# Antibody contacts on an actinomycete winged helix domain

The site on this winged helix DNA-binding domain-containing protein from Actinomycetes poses a problem of mixed chemistry. Acidic and basic side chains lie among small nonpolar patches, beside a polar strand and an aspartate-bearing loop. An antibody Fv has to cover the nonpolar parts without burying charges that have no partner.

Target sequence: MAEKPRKGPGEEEGRAGSETWAAKPADLAGMGASAASEVDIDPVIHAQARLRIMATLAAVPVGDELHFPRLRELLDMTAGNLSTHLSKLEGAGYVQQNKTYAGRSPATFLALTPEGRVAFERYVRNLRSLLDA

Starting Fv: VH: EVQLQESGPSLVKPSQTLSLTCSVTGDSDDFLAWSWIRKFPGNKLEYMGYIGAGGYTDYHPSLKSRISITRDTSKNQYYLQLNSVTTEDTATYYCASLAGSVWGAGTTVTVSS VL: DIVLTQSPATLSVTPGDSVSLSCRASQSISRSLHWYQQKSHESPRLLIKYATNLMSGIPSRFSGSGSGTDFTLSINSVETEDFGMYFCQQSYTVLRTFGGGTKLEIK

In silico complex, binder last:
């Protein structure tokens, strides 16, 4: 059985009436012909390893986190390779790393940031648009 | 190491457009998304918006009608435009990495006649 | 908007005192709360991310705690270089917001 995500720092949860200063995913779809045409496929996400990381973390419920060894297992990656790609995603602002302790042992937990979730949703939409053309 | 430097006018007249440039130098491979933040007189900070690695932008709702953040990745430069400025836009303007780990030195802009 | 209320507005102390700075969020933001220091004529410096994670190069006398709505930055034995402004900032939503700041000044 795969280790289940633990409750961690929250991602944005749906909120009735909340108007963020960001365009919603549906707004991007409505803008597809004009504004979205100036936004390329995200080069940080458009890499095999980072795409797999983003897709795996996007499946984690908002508010939950995934332990680093569990993410390694799901992706079948070495710790060094995974750590390198997580650093790039963190630098892009897409992934948060919560470094803490499990008992006395160092532990790292991961989740998408709100910006990372928006970026992944747009990446998927843009890729589908290219493939459907 | 990565370094950020803001540049642009220090004085802008009301109703004009404020245009600032953030120049990114050094080893910036791990920093692909950038924010603009301003600090008003009285030490209040406002997050203005950001541009993501894929070029997507999001802006503070109070600024959405008059702000634009753009980039030229070949020059590693990021731009802020703020249209129709008033004296209330007088502030020190910073660019920073989206995660907030690296900040520019800041540039003070005064809006007055 | 998620409002962050910092208290006290000003904290006057003698070097060597230990202090706690408060940041209260208008709604739960889990641990998506970050602390910045800004000294006179300098840019903000990230001290702590995600409530408790001390940034590299930040002295261990700084620590953070809290989750949900109530967060604390603690400075154990204030040093003269610690005086300045302290801001909290949330990243729970894309619309990031800052607290109003706490000024840490010499008594």
């Amino acid at each position: 059985m795969a280790e289940k995500p633990r409750k961690g720092p929250g991602e944005e949860e749906g909120r009735a009436g909340s108007e963020t200063w960001a365009a919603k995913p549906a707004d991007l779809a409505g803008m597809g012909a004009s504004a979205a045409s100036e936004v390329d496929i995200d080069p940080v996400i458009h890499a095999q390893a980072r795409l797999r990381i983003m897709a795996t973390l996007a499946a984690v419920p908002v508010g939950d986190e995934l332990h680093f060894p569990r993410l390694r297992e799901l992706l079948d990656m070495t710790a060094g390779n995974l750590s390198t790609h997580l650093s790039k995603l963190e630098g892009a602002g897409y992934v948060q790393q919560n470094k803490t302790y499990a008992g006395r042992s160092p532990a790292t937990f991961l989740a998408l940031t709100p910006e990372g979730r928006v970026a992944f949703e747009r990446y998927v939409r843009n890729l589908r648009s290219l493939l459907d053309a | 190491e990565v370094q950020l430097q803001e540049s642009g006018p220090s004085l802008v007249k009301p109703s004009q457009t404020l245009s600032l440039t953030c120049s990114v130098t050094g080893d910036s491979d791990d920093f692909l998304a950038w924010s603009w933040i301003r600090k008003f007189p009285g030490n209040k900070l406002e997050y203005m918006g950001y541009i993501g690695a894929g070029g997507y932008t999001d802006y503070h709702p109070s600024l959405k009608s008059r702000i634009s953040i753009t980039r030229d990745t070949s020059k590693n430069q990021y731009y802020l435009q703020l249209n129709s400025v008033t004296t209330e836009d007088t502030a020190t303007y910073y660019c920073a990495s989206l995660a907030g780990s690296v900040w520019g030195a800041g540039t003070t802009v005064t809006v007055s006649s | 908007d998620i409002v962050l209320t910092q208290s006290p507005a000003t904290l006057s102390v003698t070097p060597g005192d230990s202090v706690s700075l408060s940041c209260r969020a208008s709604q739960s933001i889990s641990r998506s709360l970050h602390w910045y220091q800004q000294k006179s004529h300098e840019s903000p410096r990230l001290l702590i991310k995600y409530a408790t994670n001390l940034m590299s190069g930040i002295p261990s006398r700084f620590s953070g705690s809290g989750s949900g709505t109530d967060f604390t930055l603690s400075i154990n034995s204030v040093e003269t270089e610690d005086f300045g402004m302290y801001f909290c900032q949330q990243s729970y939503t894309v619309l990031r917001t800052f607290g109003g700041g706490t000024k840490l000044e010499i008594k």

Nothing was measured in a lab; all structures and outcomes were computed. Each mutant was built on, and compared with, the best design up to that point, called the baseline. Numbering is sequential along each chain, and binder residues are marked heavy or light.

## The heavy-chain loops and the light-chain edges

Heavy A99F replaced a CDR3 alanine that only grazed target Glu90. The mutation was expected to weaken binding greatly, and was dropped. No reliable complex emerged, perhaps because there was too little room for a phenyl ring.

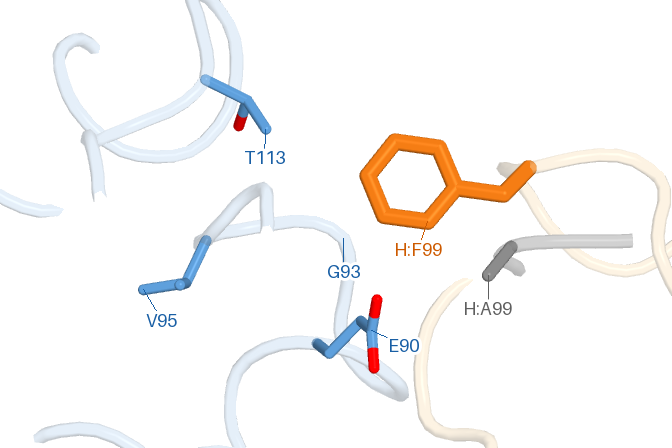
Heavy A99F with target Glu90, Gly93, Val95 and Thr113; close-ups show the old side chain in gray, the new one in orange and target residues in blue. Dashes in these pictures mark polar contacts in a single prediction; only those that persist from model to model count as bonds in the text.

Heavy F31L + light L95S changed a CDR1 phenylalanine that brushed target Gly91 and a CDR3 leucine that lay against target Trp21. Bearing these substitutions, the binder was predicted to bind more strongly, and it became the baseline. The pose shifted: heavy Leu31 settled on Gly91, light Ser95 had no lasting contact, and light Arg31 gained a hydrogen bond to target Asn98. The new seating may have mattered more than either side chain.

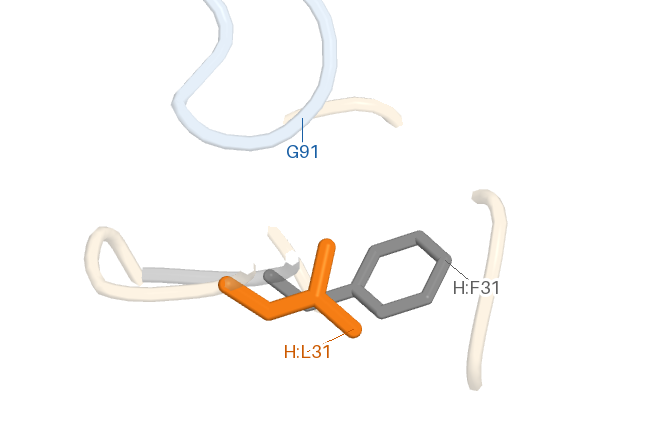
Heavy F31L beside target Gly91.

Heavy G54T + L98Y altered a CDR2 glycine, whose backbone hydrogen-bonded to target Asp42, and a CDR3 leucine resting on target Gly93 and Glu115. For this mutant, predicted affinity fell far below the baseline, which stayed in place. No dependable pose was found. Both replacements added bulk, so crowding at either site was plausible.

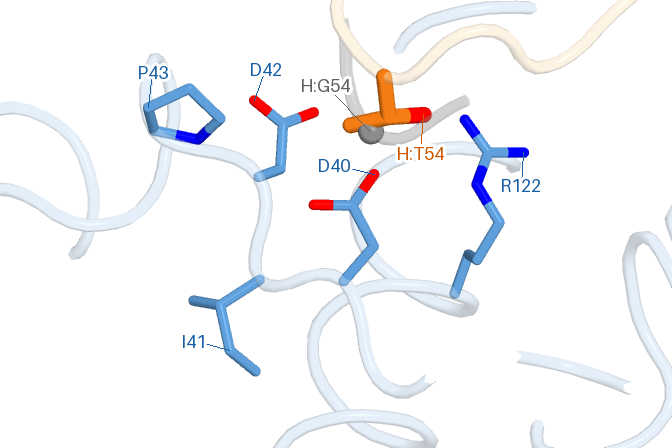
Heavy G54T with target Asp40, Ile41, Asp42, Pro43 and Arg122.

Heavy G54L + light K49R changed the same glycine and a framework lysine that formed a salt bridge with target Glu90. The pair was expected to weaken binding and was discarded. Heavy Leu54 lay against target Asp40 and Asp42 without the backbone bond, while light Arg49 kept its charge but found no steady partner. In the shifted pose, new light-chain contacts reached target Val62 and Gly63, but heavy-chain packing on Gly91 and Val44 disappeared. A leucine beside carboxylates was probably a poor exchange for the polar contacts.

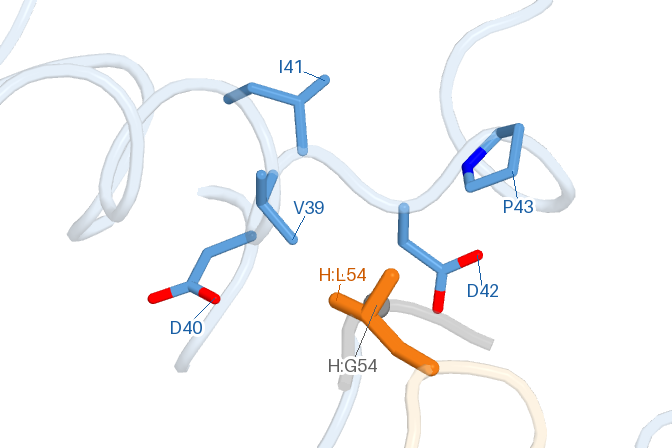
Heavy G54L with the target stretch from Val39 to Pro43.

## Heavy-chain packing on the loops and helices

Heavy L31S + light Y92F replaced the leucine on target Gly91 and a CDR3 tyrosine that skimmed target Pro114. With these mutations, the binder was predicted to bind about as strongly as before, so the baseline stood. Both new residues made only glancing contact, and heavy Leu32 moved from target Val44 to Ala92 as the pose shifted. The packing of heavy Leu31 therefore seemed dispensable.

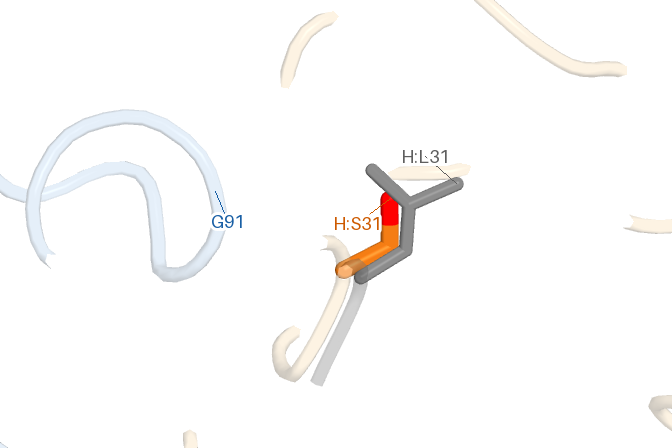
Heavy L31S near target Gly91, with the old binder laid onto the new pose.

Heavy A53M + Y56L changed two CDR2 residues. The alanine sat on target Val44 and hydrogen-bonded through its backbone to target Tyr94, and the tyrosine covered target Val118 and Arg122. Predicted affinity fell relative to the baseline, and the mutant was set aside. Heavy Met53 touched target Pro43 and Val44 but lost the bond, while heavy Leu56 added target Ala119 to the tyrosine's contacts. The pose shifted, and light Arg31 lost its bond to Asn98. The methionine may have displaced the loop, or leucine may have suited Arg122 less than an aromatic ring did.

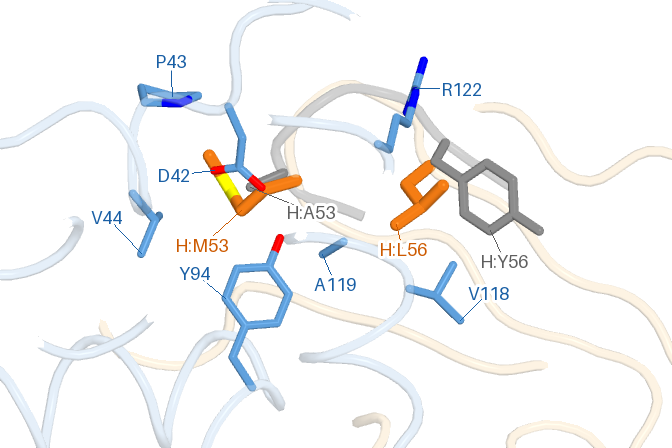
Heavy A53M + Y56L with target Asp42, Pro43, Val44, Tyr94, Val118, Ala119 and Arg122.

Heavy Y50K put a positive charge where a CDR2 tyrosine lay against target Glu115. It was expected to weaken binding sharply and was not kept. The lysine touched Glu115 but formed no salt bridge. Heavy Tyr56 gained a hydrogen bond to target Asn126, but the bond to Tyr94 and the CDR1 packing on Gly91 and Val44 were lost. The ring had probably provided a shape that a flexible, charged chain could not.

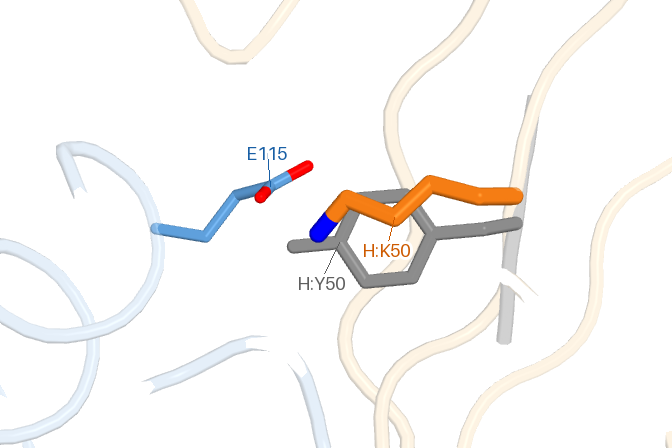
Heavy Y50K beside target Glu115, with the old binder laid onto the new pose.

Heavy L32D replaced the CDR1 leucine on target Val44. Carrying this substitution, the binder had essentially unchanged predicted binding strength, and the baseline was retained. In a shifted pose, the aspartate touched Val44 and Ala92 and formed a salt bridge with target Lys88, which also bonded to the backbone of heavy Asp29. The cost of stripping water from a carboxylate may have cancelled these gains.

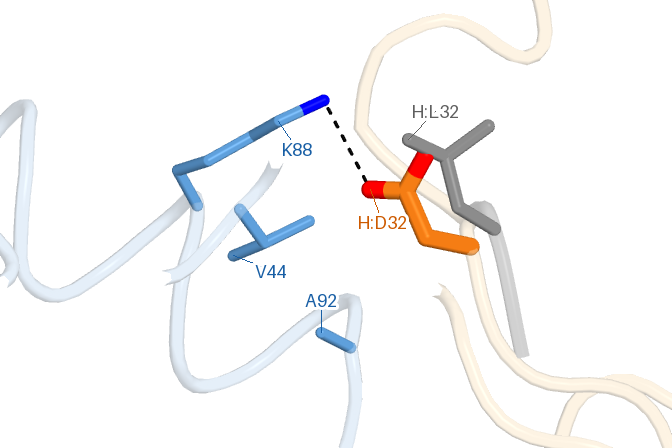
Heavy L32D with target Val44, Lys88 and Ala92, the old binder laid onto the new pose.

Heavy L98K replaced the leucine on target Gly93 and Glu115, this time with no other mutation. Predicted affinity dropped steeply, and the mutant was rejected. As with the mutant carrying tyrosine here, no reliable pose emerged. The spot probably called for a compact nonpolar side chain, despite the nearby glutamate.

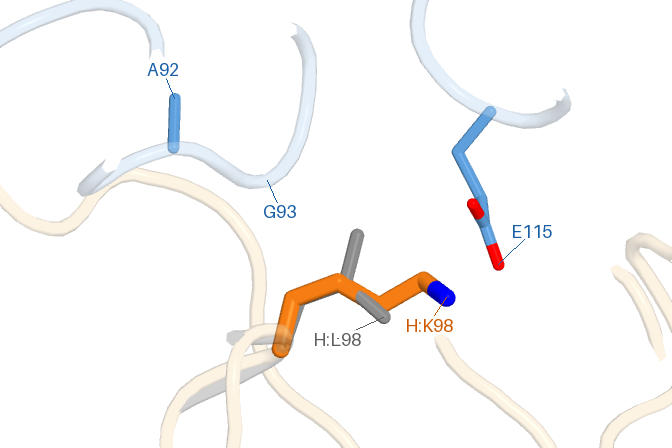
Heavy L98K near target Ala92, Gly93 and Glu115, with the mutant laid onto the earlier design's pose.

## The strand, the Glu115 helix and heavy CDR2

Light Y50L + V94L changed a CDR2 tyrosine on target Gln96 and a CDR3 valine on target Pro114 and Glu115. The pair was expected to improve binding and was carried forward as the baseline. Both leucines kept the old contacts, with light Leu50 extending to target Asn98 and light Leu94 to target Val118. Fuller coverage of the strand, the helix or both likely accounted for the gain.

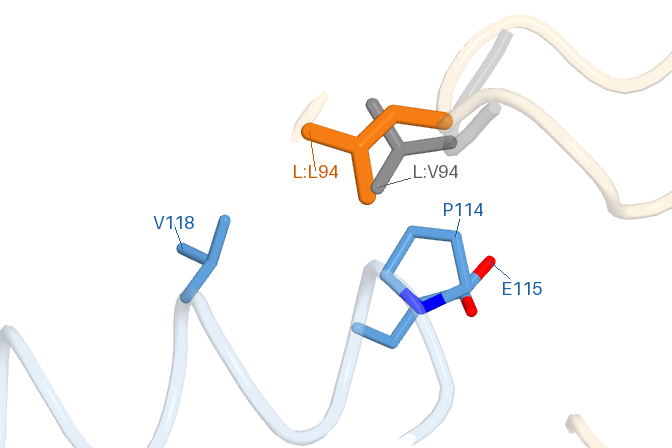
Light V94L with target Pro114, Glu115 and Val118, the old binder laid onto the new pose.

Heavy G55L replaced a CDR2 glycine that made only slight contact with target Asp40. Bearing it, the binder was predicted to bind about equally well, and the baseline did not change. The leucine merely brushed target Arg122, and the backbone bonds from heavy Ala53 to Tyr94 and heavy Gly54 to Asp42 were lost. The contacts did not explain the level result, though it suggested that those bonds were not essential.

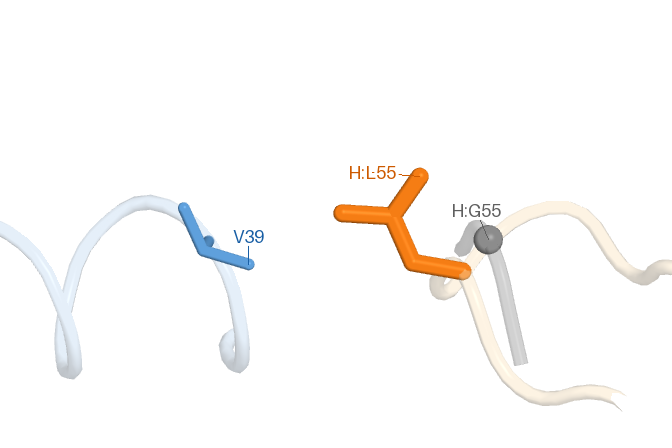
Heavy G55L near target Val39, with the old binder laid onto the new pose.

Light R31N + L94P replaced the CDR1 arginine bonded to target Asn98 and the leucine spanning Pro114, Glu115 and Val118. For this mutant, computed affinity declined, so neither mutation was kept. The pose shifted, light Asn31 only grazed target Glu65, Gln96 and Asn98, and light Pro94 retained just Pro114. Both side chains were probably too short to do the work of their predecessors.

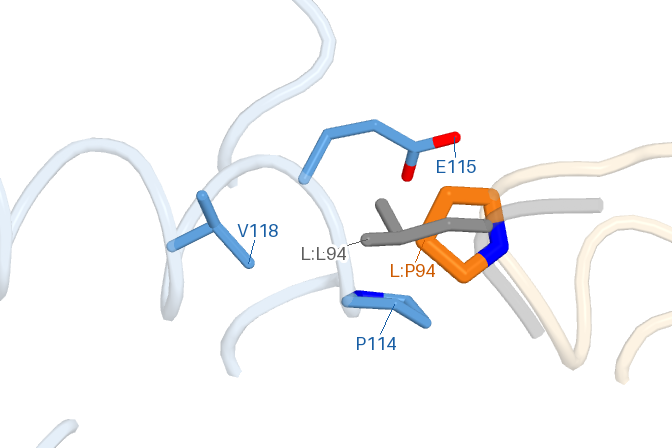
Light L94P with target Pro114, Glu115 and Val118.

Heavy G52L + light L50Y enlarged a CDR2 glycine that skimmed target Tyr94 and restored tyrosine in place of the leucine on Gln96 and Asn98. The combination was expected to weaken binding and was dropped. Heavy Leu52 reached Tyr94 and Glu115, but heavy Leu98 lost Glu115 as the pose shifted. Light Tyr50 touched only Gln96, and light Asn53 lost its hydrogen bonds to Asn98 and the backbone of target Lys99. Either larger side chain could have pried the light chain off the strand.

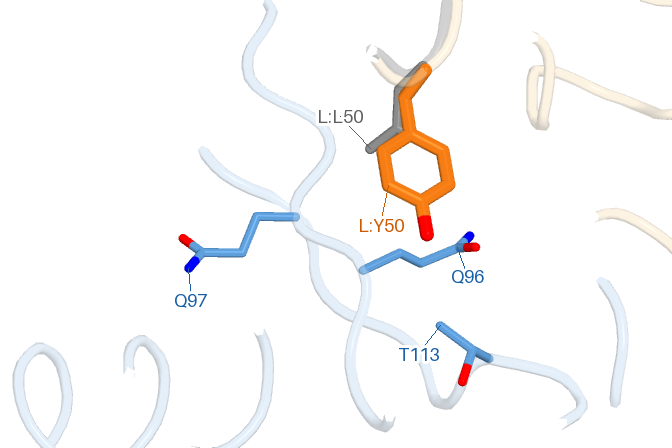
Light L50Y with target Gln96, Gln97 and Thr113, the old binder laid onto the new pose.

Light S91N lengthened a CDR3 serine that scarcely reached target Pro114. With this substitution, the binder was predicted to bind more strongly, and it became the baseline. The pose shifted and the asparagine hydrogen-bonded to Glu115. Its amide likely had the reach to give that carboxylate another partner without adding a charge.

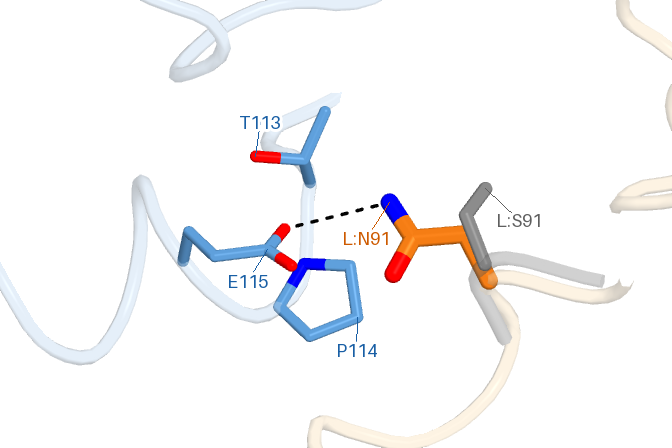
Light S91N with target Thr113, Pro114 and Glu115.

Heavy A53L + G54M replaced the alanine on target Pro43 and Val44 and the neighboring glycine, whose backbones bonded to Tyr94 and Asp42, respectively. Predicted affinity fell far below the baseline, and the mutant was discarded. The Fv adopted a different pose, with both new residues against target Glu121. As in earlier mutants that enlarged these positions, the turn may have become too bulky to sit against the target loop.

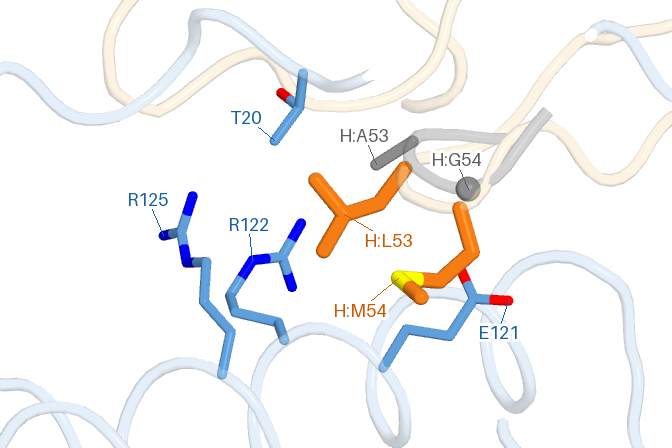
Heavy A53L + G54M with target Thr20, Glu121, Arg122 and Arg125, the old binder laid onto the new pose.

Light R96L removed a CDR3 arginine that formed a salt bridge with target Glu115. It was expected to weaken binding severely and was not adopted. The Fv docked differently, with the leucine just grazing Pro114. Since this mutation came alone, it pointed to the salt bridge as an anchor for the pose.

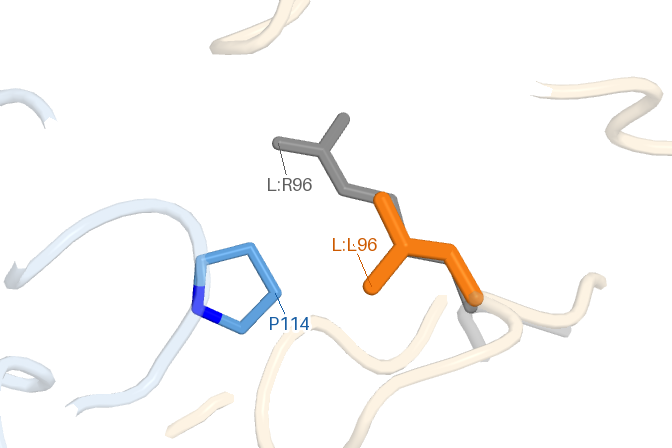
Light R96L near target Pro114, with the old binder laid onto the new pose.

Light R31H + K49Q replaced the arginine bonded to target Asn98 and the lysine paired with target Glu90. Bearing both substitutions, the binder was predicted to bind less strongly, and the baseline held. Light His31 bonded to target Glu65 instead, light Gln49 made only faint contact with Glu90, and light Asn53 lost its bond to Asn98. Losing the charge pair, loosening the strand contacts or both could have been responsible.

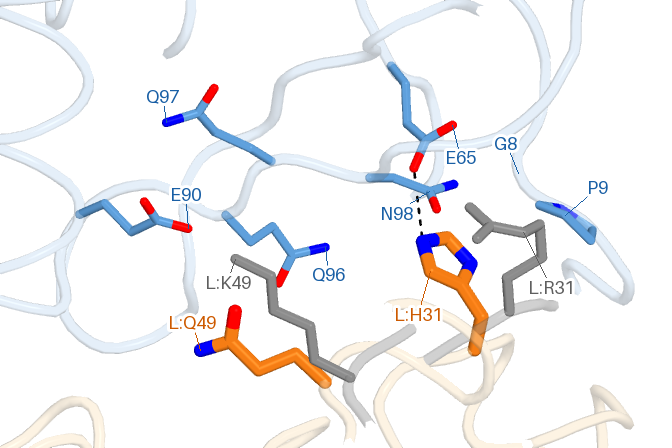
Light R31H + K49Q with target Gly8, Pro9, Glu65, Glu90, Gln96, Gln97 and Asn98.

## What the target wants from a binder

The best design carried heavy F31L and light Y50L + S91N + V94L + L95S. It had a confidently modelled interface and was predicted to bind far better than the starting Fv.

Final Fv: VH: EVQLQESGPSLVKPSQTLSLTCSVTGDSDDLLAWSWIRKFPGNKLEYMGYIGAGGYTDYHPSLKSRISITRDTSKNQYYLQLNSVTTEDTATYYCASLAGSVWGAGTTVTVSS VL: DIVLTQSPATLSVTPGDSVSLSCRASQSISRSLHWYQQKSHESPRLLIKLATNLMSGIPSRFSGSGSGTDFTLSINSVETEDFGMYFCQQNYTLSRTFGGGTKLEIK

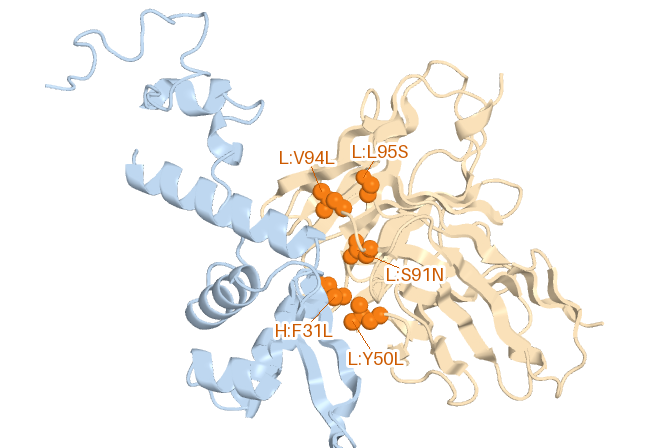
The final complex, with the target in pale blue, the binder in pale orange and side chains that differ from the start as orange spheres.

The predictions favored an interface centered on target Glu115, with a salt bridge from light Arg96, a hydrogen bond from light Asn91, and packing from aromatic heavy Tyr50 and aliphatic heavy Leu98. Single mutations supported each of these choices. Lysine at either heavy position was strongly disfavored, so being near the glutamate was not reason enough to add a positive charge.

Evidence for the surrounding positions came from paired mutations and was less certain. It favored leucine at light 94 over the Pro114–Val118 patch and at light 50 on the strand, long polar light Arg31 for Asn98, light Lys49 for Glu90, and heavy Tyr56 over Val118 and Arg122. Light Asn53 on the strand and the salt bridge from heavy Asp30 to Lys88 were also present, but neither residue was mutated.

Heavy 31, 32 and 55 and light 92 tolerated the replacements tried, without predicted gain. Elsewhere, the predictions favored keeping heavy 52–54 and 99 small, and avoiding added bulk there even when it offered new contacts.